Q: The target is a DUF4489 domain-containing protein from Eubacteriales, with this sequence: MINMYKGNFENNFNFENKDNNDTFEHRNNLENIECQEPPRYCCEEKKCVLRPNRTFMKCSVPVTTNIPMTTASGTTFNLANLNIDTSKFHKPCIKFEFTSNILTAAGSLTFNFQINKQCKYQPTSFPIGPVWTFSRLASSVGENDTFNFSVCDCDICDDECCNFSVVVTIESLETQGGITVNNATLSAIVVDNPFC

The starting minibinder is: NGISPAGARLIVRLVDELLRIAEVIPDAERAARLAGRIIERMQELGDPDADDAQRQLDEIKDSGESDADQLDRIIALAKQIREQARRHASQ

Predicted starting complex, target first:
């Protein structure tokens, strides 16, 4: 009569320690596979071959986009692009970060930012992550603001080369003066899955 | 026929934007341009009040009044558009 567990456990089949995950400079971050306790039972953990986490970082060249005054609501601009080939990674996670300075004019402004993904052989792009909003209430003076957001994408990716772009859409009535999205930079850190 | 409640709510939001801008930047030319964009959107959404709003805006722009008087009339027109849109949104 073989038992096991009984509840709770087990170990079993997975270890779970808590981790705060760290940087990619260390070898990989292995999920803890926990076995454990009083006297019941589970199967033995299969041997995993430890392999280094492959980590890859890429940054776009900073780009400045000038959006004319009186640009209508619904108009879009491509602010940054990044091509990433994930074909050599096993089920990677990608952390994206977008940073820019937004130089606004007098008036109000609402911009929606979206990261889009389009891989080789895909006819259209599709969004990843949420929409990120920059909004500024009506003011009699312009301002320079830093705008930053990040998105994690851990989809299973069998794709070869993908373009990731940041697109801004004007959501306010119009741009009230010329707006500059300065030094727009999209970066990505790609990390392999550390397990088999 | 006519504007949907969702379309009418959009018009209310756009008018609120114009009014906020006019409060801090009292500029008749800017307000007229924003009103024109709101009316274009009313036309796209099938708002039955769009043609009357356009006629009133054109009259203000062609009036020869001072910029301050034109601005006041554009603000009044925007508030009228908002009130009409609020009624459409509640139907």
């Amino acid at each position: 009569m073989i038992n096991m567990y009984k509840g709770n456990f087990e170990n079993n089949f997975n270890f779970e320690n808590k981790d705060n995950n760290d940087t990619f400079e260390h070898r990989n971050n292995l999920e803890n596979i926990e076995c454990q306790e009083p006297p019941r039972y589970c199967c033995e953990e299969k041997k995993c071959v430890l392999r280094p986490n492959r980590t890859f970082m890429k940054c776009s060249v900073p780009v400045t986009t000038n959006i004319p005054m009186t640009t209508a609501s619904g108009t879009t601009f491509n602010l940054a692009n990044l091509n990433i080939d994930t074909s050599k990674f096993h089920k990677p996670c990608i952390k994206f970060e977008f940073t820019s300075n937004i130089l606004t004019a007098a008036g109000s402004l609402t911009f929606n930012f979206q990261i889009n993904k389009q891989c080789k052989y895909q006819p259209t792009s599709f969004p990843i992550g949420p929409v990120w909003t920059f909004s500024r209430l009506a003011s009699s003076v312009g301002e320079n603001d830093t705008f930053n957001f990040s998105v994690c994408d851990c989809d299973i990716c069998d794709d070869e080369c993908c373009n990731f772009s940041v697109v801004v859409t004007i959501e306010s009535l119009e741009t009230q003066g010329g707006i500059t999205v300065n030094n727009a930079t999209l970066s990505a850190i790609v990390v392999d899955n550390p397990f088999c | 026929n006519g504007i949907s409640p969702a379309g009418a709510r959009l018009i209310v939001r756009l008018v609120d934007e114009l009014l906020r801008i006019a409060e801090v930047i009292p500029d008749a030319e800017r307000a007229a341009r924003l009103a024109g964009r709101i009316i274009e959107r009313m036309q796209e959404l099938g708002d039955p009040d769009a043609d009357d709003a356009q006629r009133q805006l054109d009259e203000i722009k062609d009036s020869g009044e001072s910029d301050a008087d034109q601005l006041d009339r554009i603000i009044a027109l925007a508030k009228q558009i908002r009130e009409q849109a609020r009624r459409h949104a509640s139907q």

A: Structures and outcomes here are computed rather than measured, so every statement about binding is a prediction from a modeled interface.

Q: What does the first round, binder Arg30 to Leu in helix 2, do?

A: It ranks about level, so the start remains the current lead. Arginine hydrogen-bonds to the backbone and side chain of target Gln176, while leucine packs against that residue, apparently an even trade.

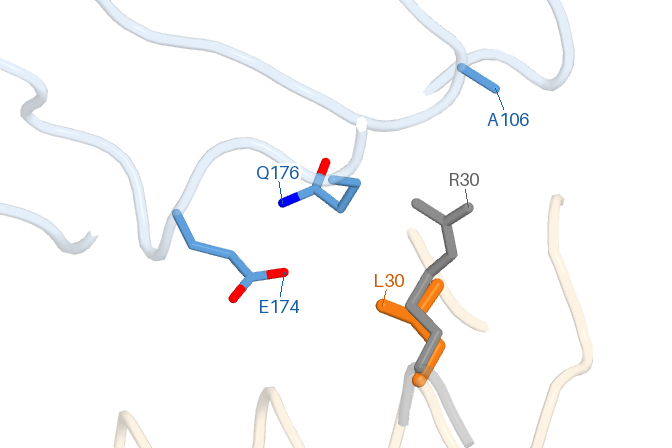
Arg30 to Leu, with the old side chain gray, the new one orange, and target Ala106, Glu174 and Gln176 blue. The close-ups each come from a single predicted structure, whose polar contacts are dashed; the description keeps to bonds found in a majority of the models.

Q: How about Glu17 to Phe, in helix 1?

A: The predicted effect is strongly negative. Glutamate hydrogen-bonds to target Ser108 and the Leu173 backbone, and rests against Ser172 and Leu173. Phenylalanine cannot form those bonds, but the variant has no reliable modeled placement, so the cause is uncertain.

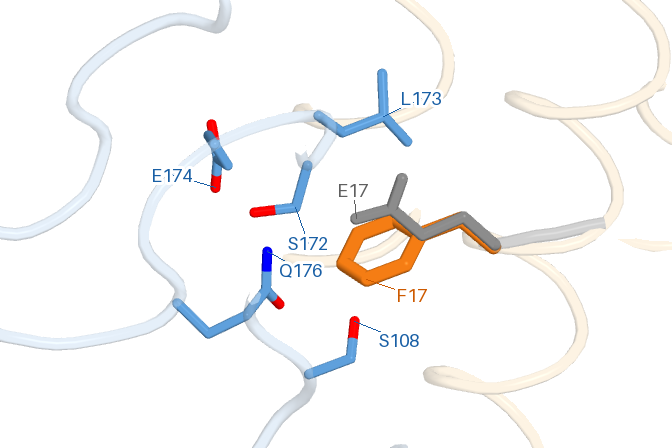
Glu17 to Phe, laid onto the earlier design's pose, with target Ser108, Ser172 and Leu173.

Q: And Glu17 to Val?

A: It ranks lower. Short and nonpolar, valine only grazes target Ser108 and loses glutamate's hydrogen bonds. Binder Arg20 settles against target Ala138, seemingly too little to compensate.

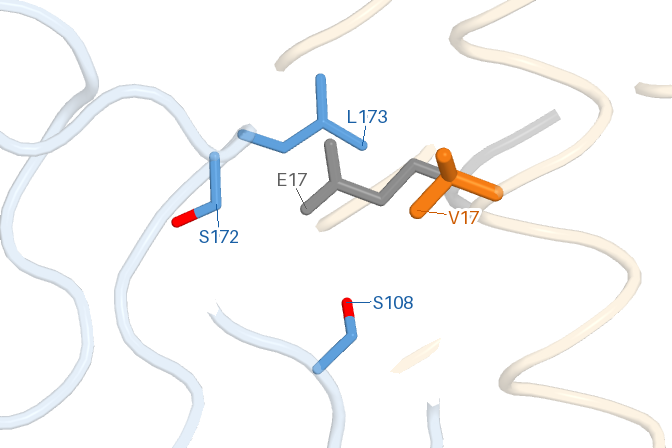
Glu17 to Val, with target Ser108, Ser172 and Leu173.

Q: What happens with Arg20 to Ala, in the same helix?

A: It comes out ahead in the prediction and becomes the current lead. Both side chains merely brush target Ala138, and binder Glu17 loses its hydrogen bond to target Ser108, so the contacts don't explain the gain. Alanine's preference for helices may contribute.

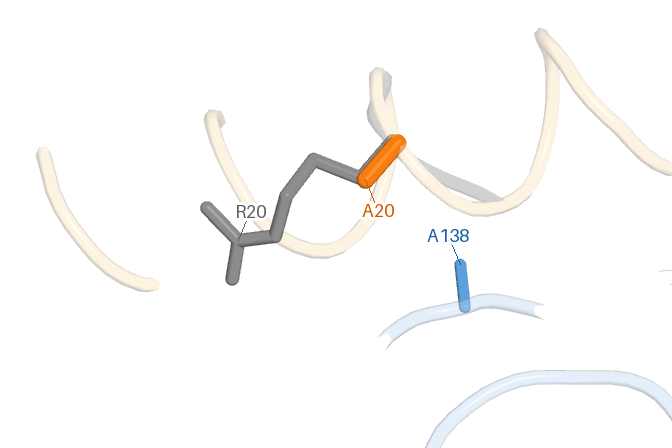
Arg20 to Ala, with target Ala138.

Q: With Ala20 carried forward, what does Arg30 to His do?

A: It falls behind the current lead. Histidine lies against target Gln176 without arginine's hydrogen bonds. Leucine gives those up too at no apparent cost, so the polar ring may simply be a poorer packing partner.

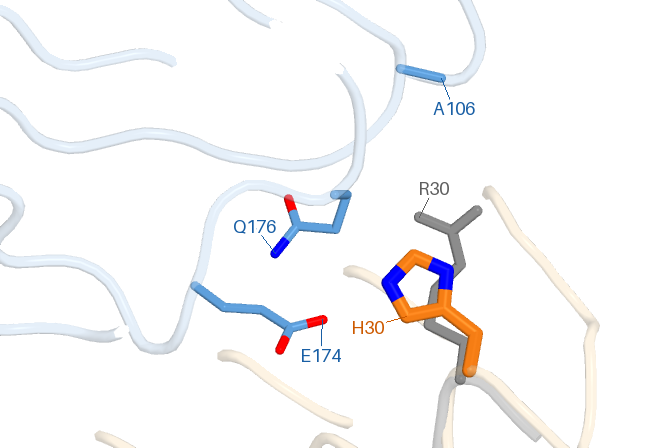
Arg30 to His, with target Ala106, Glu174 and Gln176.

Q: And Arg30 to Leu on this background?

A: The prediction is essentially a tie, and Arg30 stays. Packing again replaces the hydrogen bonds to target Gln176. Binder Glu17 regains its bond to target Ser108, with no net benefit.

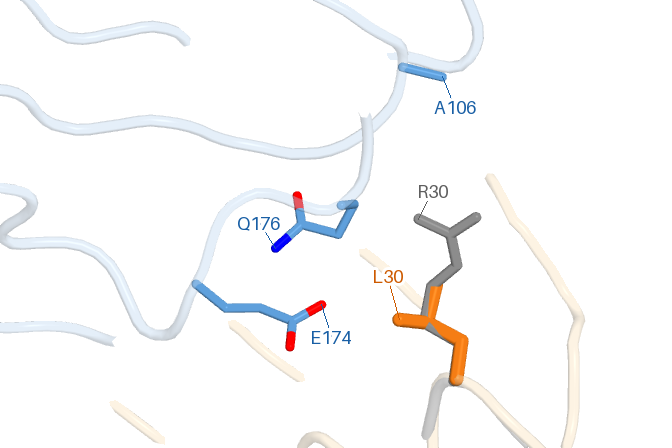
Arg30 to Leu, with target Ala106, Glu174 and Gln176.

Q: How does Glu17 to Lys fare?

A: The predicted effect is negative. Lysine holds no lasting contact with the target, giving up Ser172 and Leu173, and binder Arg37 stops packing against target Glu174. Glutamate probably accepts a hydrogen bond from the Leu173 backbone, which a positively charged lysine cannot do.

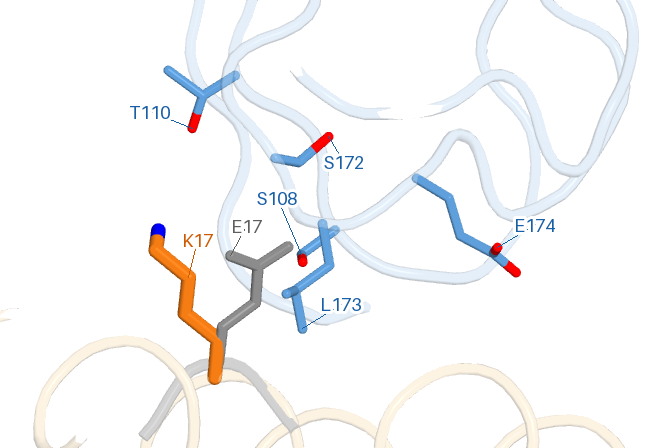
Glu17 to Lys, with target Ser108, Ser172, Leu173 and Glu174.

Q: What about Leu34 to Trp, in helix 2?

A: It ranks far lower. Tryptophan keeps leucine's packing against target Leu173 and Glu174, reaches Gln176 and hydrogen-bonds to Glu174. Binder Glu17 also recovers its bond to target Ser108, but binder Arg30 loses its bond to the Gln176 side chain. The bulky ring may crowd its neighbors, though the contacts alone don't account for so large a drop.

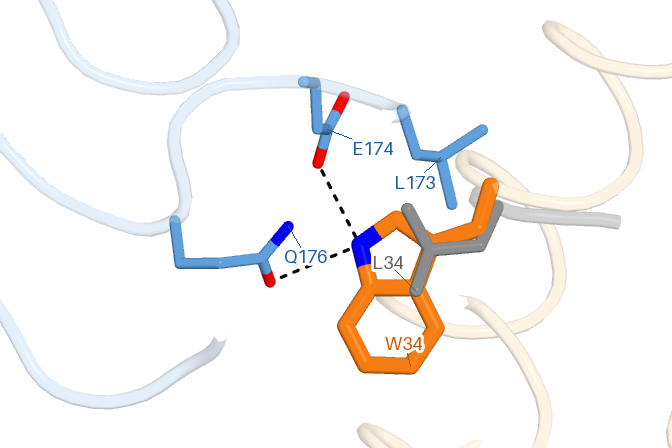
Leu34 to Trp, with target Leu173, Glu174 and Gln176.

Q: And Ile25 to Tyr, in the loop between those helices?

A: This mutation comes out behind in the prediction. Tyrosine touches target Ala106 as isoleucine does and adds a hydrogen bond to its backbone. However, binder Val24 trades target Ser139 for Ala106, and binder Arg33 leaves target Thr70, suggesting that the larger residue shifts the fit.

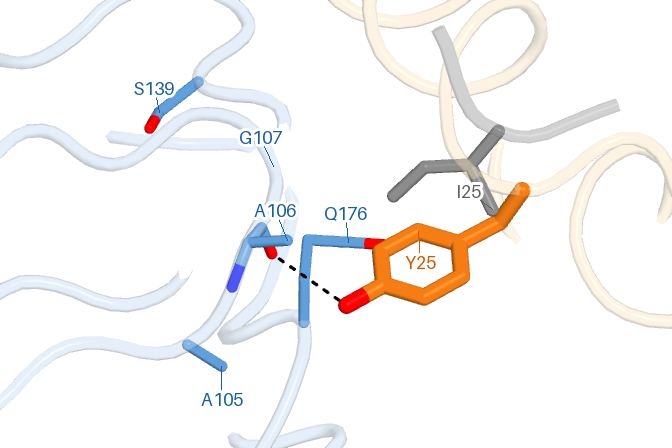
Ile25 to Tyr, with target Ala106, Gly107 and Ser139.

Q: What does Leu14 to Asn do in helix 1?

A: The predicted effect is positive, and Asn14 joins Ala20 in the current lead. Like leucine, asparagine sits against target Leu173. The new contact is elsewhere, a hydrogen bond from binder Arg41 to target Ser73, so the benefit may come from a subtle change in how the binder sits.

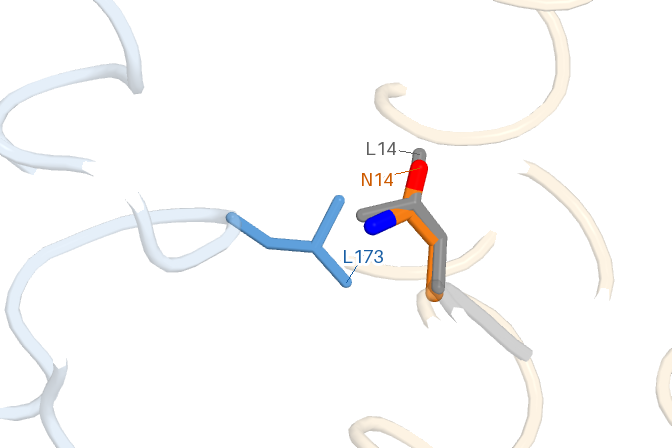
Leu14 to Asn, with target Leu173.

Q: Then what about Arg41 to Ser, in helix 2?

A: It ranks much lower. Serine is probably too short to reach target Ser73 as arginine does, although this complex is too uncertain in the model to confirm that.

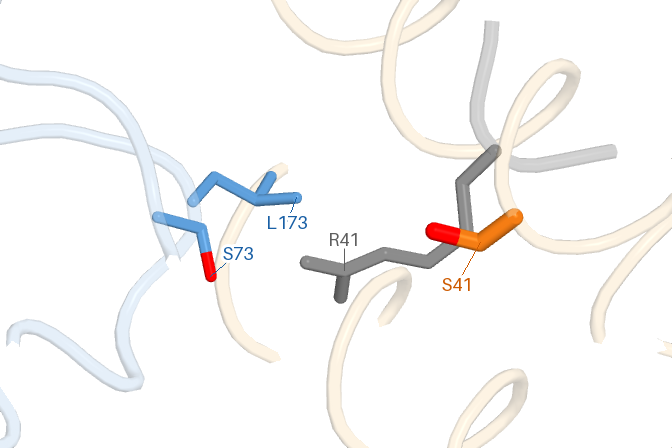
Arg41 to Ser, with target Ser73 and Leu173.

Q: How does the round with Arg33 to Tyr, also in helix 2, go?

A: The variant comes out far behind in the prediction. Tyrosine still meets target Thr70 and Glu174, but a hydrogen bond replaces the salt bridge to Glu174. Binder Arg37 loses its hold on target Thr70 and Ala72, and binder Ile21 moves from target Ser108 to Gly107. The charge pair likely helps position the helix.

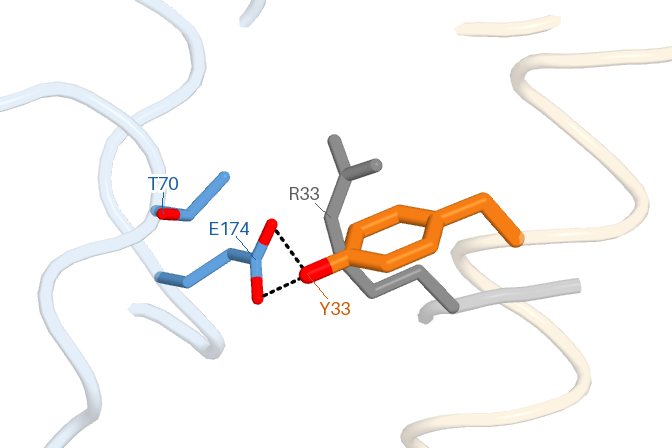
Arg33 to Tyr, with target Thr70 and Glu174.

Q: And Glu17 to Leu?

A: Its predicted effect is sharply negative. Leucine still touches target Leu173 but loses the backbone hydrogen bond and the Ser172 contact, while binder Arg37 no longer packs against target Leu173 or Glu174. Nonpolar contact seems a poor substitute for glutamate's carboxylate.

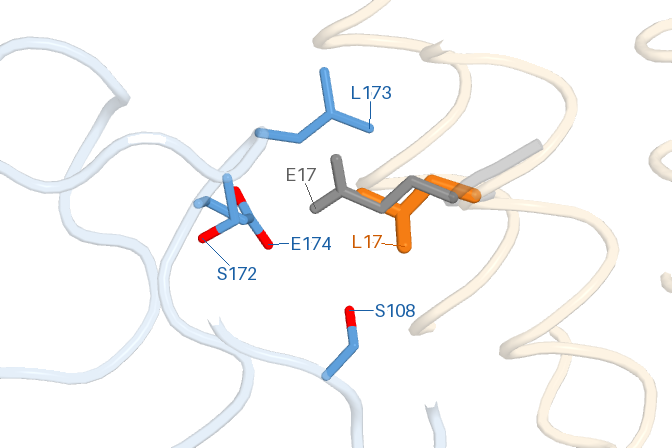
Glu17 to Leu, with target Ser172, Leu173 and Glu174.

Q: What does Arg30 to Leu do with both Asn14 and Ala20 present?

A: It ranks higher and becomes the current lead. Leucine again swaps hydrogen bonds for packing against target Gln176, and binder Ile21 loses touch with that residue. These contacts don't explain the gain, but Asn14 is the only sequence difference from the previous tie, which suggests that one mutation's value depends on the other.

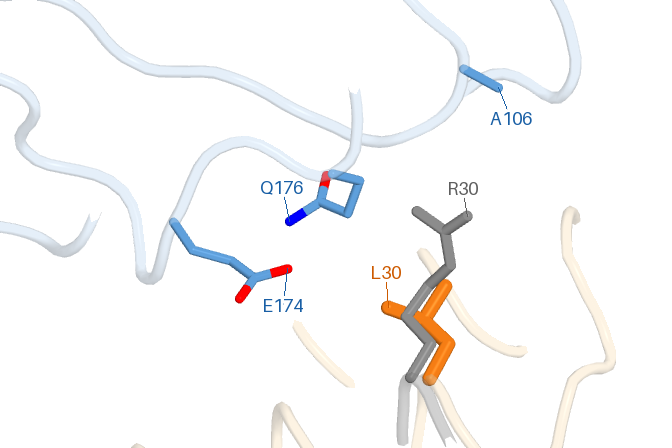
Arg30 to Leu, with target Ala106, Glu174 and Gln176.

Q: How about Val24 to Ala, in helix 1?

A: The ranking hardly moves, and Val24 stays. Alanine keeps valine's contacts with target Ala138 and Ser139, so a methyl group appears sufficient there.

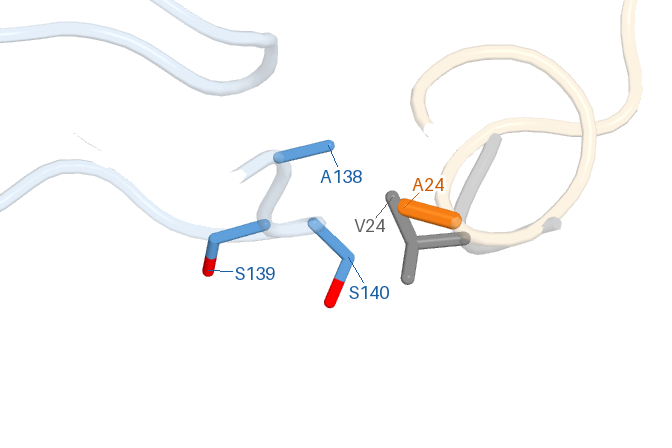
Val24 to Ala, with target Ala138, Ser139 and Ser140.

Q: And Ile25 to Thr?

A: It comes out well behind in the prediction, by a large margin. Smaller and more polar, threonine fails to maintain isoleucine's contact with target Ala106, and binder Leu30 parts from target Gln176. Isoleucine may brace this whole corner of the interface.

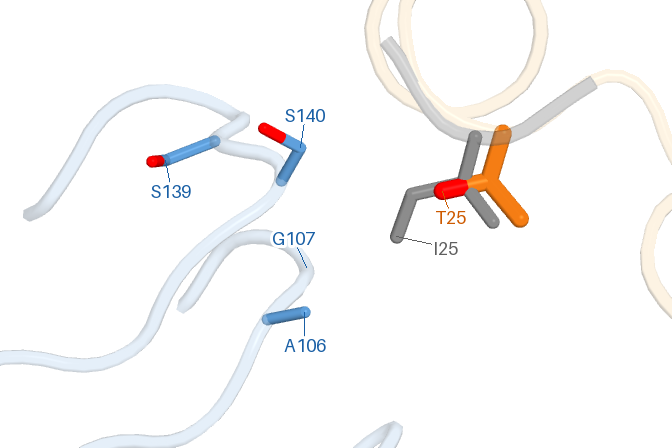
Ile25 to Thr, with target Ala106, Gly107 and Ser139.

Q: What happens with Leu30 to Tyr?

A: It ranks far lower. Tyrosine hydrogen-bonds to the backbone of target Gln176 but loses leucine's packing, while binder Ile21 gains contact with Gln176 and binder Val24 with target Ser140. Taken with histidine, this suggests that rings fit poorly here.

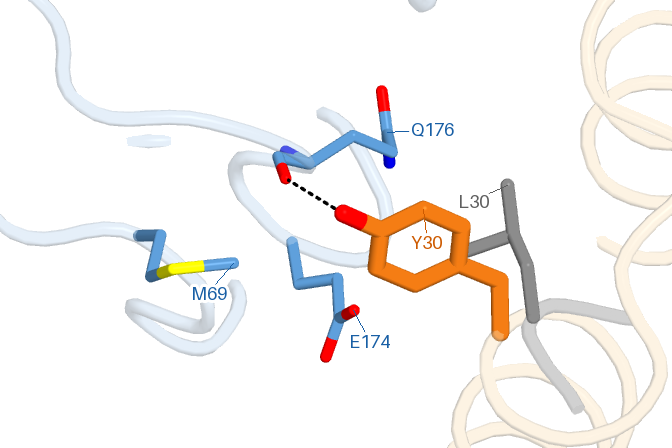
Leu30 to Tyr, with target Met69, Glu174 and Gln176.

Q: Which design ranks highest overall?

A: The one carrying Leu14 to Asn, Arg20 to Ala and Arg30 to Leu. It ranks far higher than the start, and its interface is predicted with confidence. Its sequence is: NGISPAGARLIVRNVDELLAIAEVIPDAELAARLAGRIIERMQELGDPDADDAQRQLDEIKDSGESDADQLDRIIALAKQIREQARRHASQ

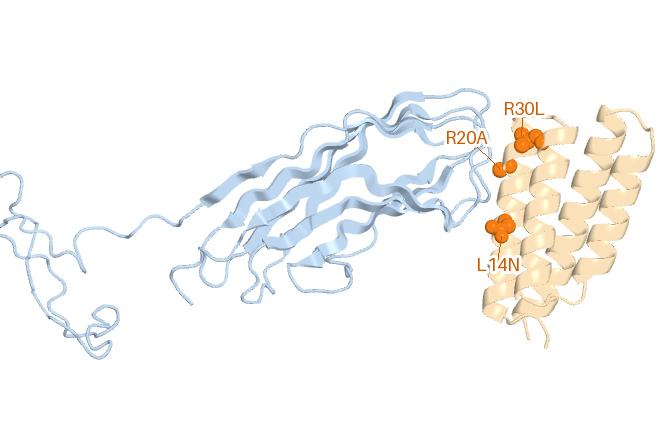
The whole final complex, with the target pale blue, the binder pale orange, and side chains that differ from the start as orange spheres.

Q: So what does this target want from a binder?

A: The predictions favor a binder built around target loop residues Leu173 and Glu174. Binder Asn14, Leu34 and Ile38 pack around Leu173, while Glu17 hydrogen-bonds to its backbone. Binder Arg33 and Arg37 supply positive charge for salt bridges with Glu174, and the long Arg41 reaches target Ser73.

Nearby, the favored design uses aliphatic side chains: binder Ile21 against target Ser108, Ile25 against Ala106 and, once Asn14 is present, Leu30 against Gln176. Alanine is preferred to arginine at binder position 20, and valine or alanine serves at 24. Ile21, Arg37 and Ile38 are never varied, so their roles rest on modeled contacts alone.

The predictions disfavor nonpolar or positive replacements for Glu17, small polar residues at 25 or 41, and the aromatic rings tried at 25, 30, 33 and 34, even when they bring a new hydrogen bond.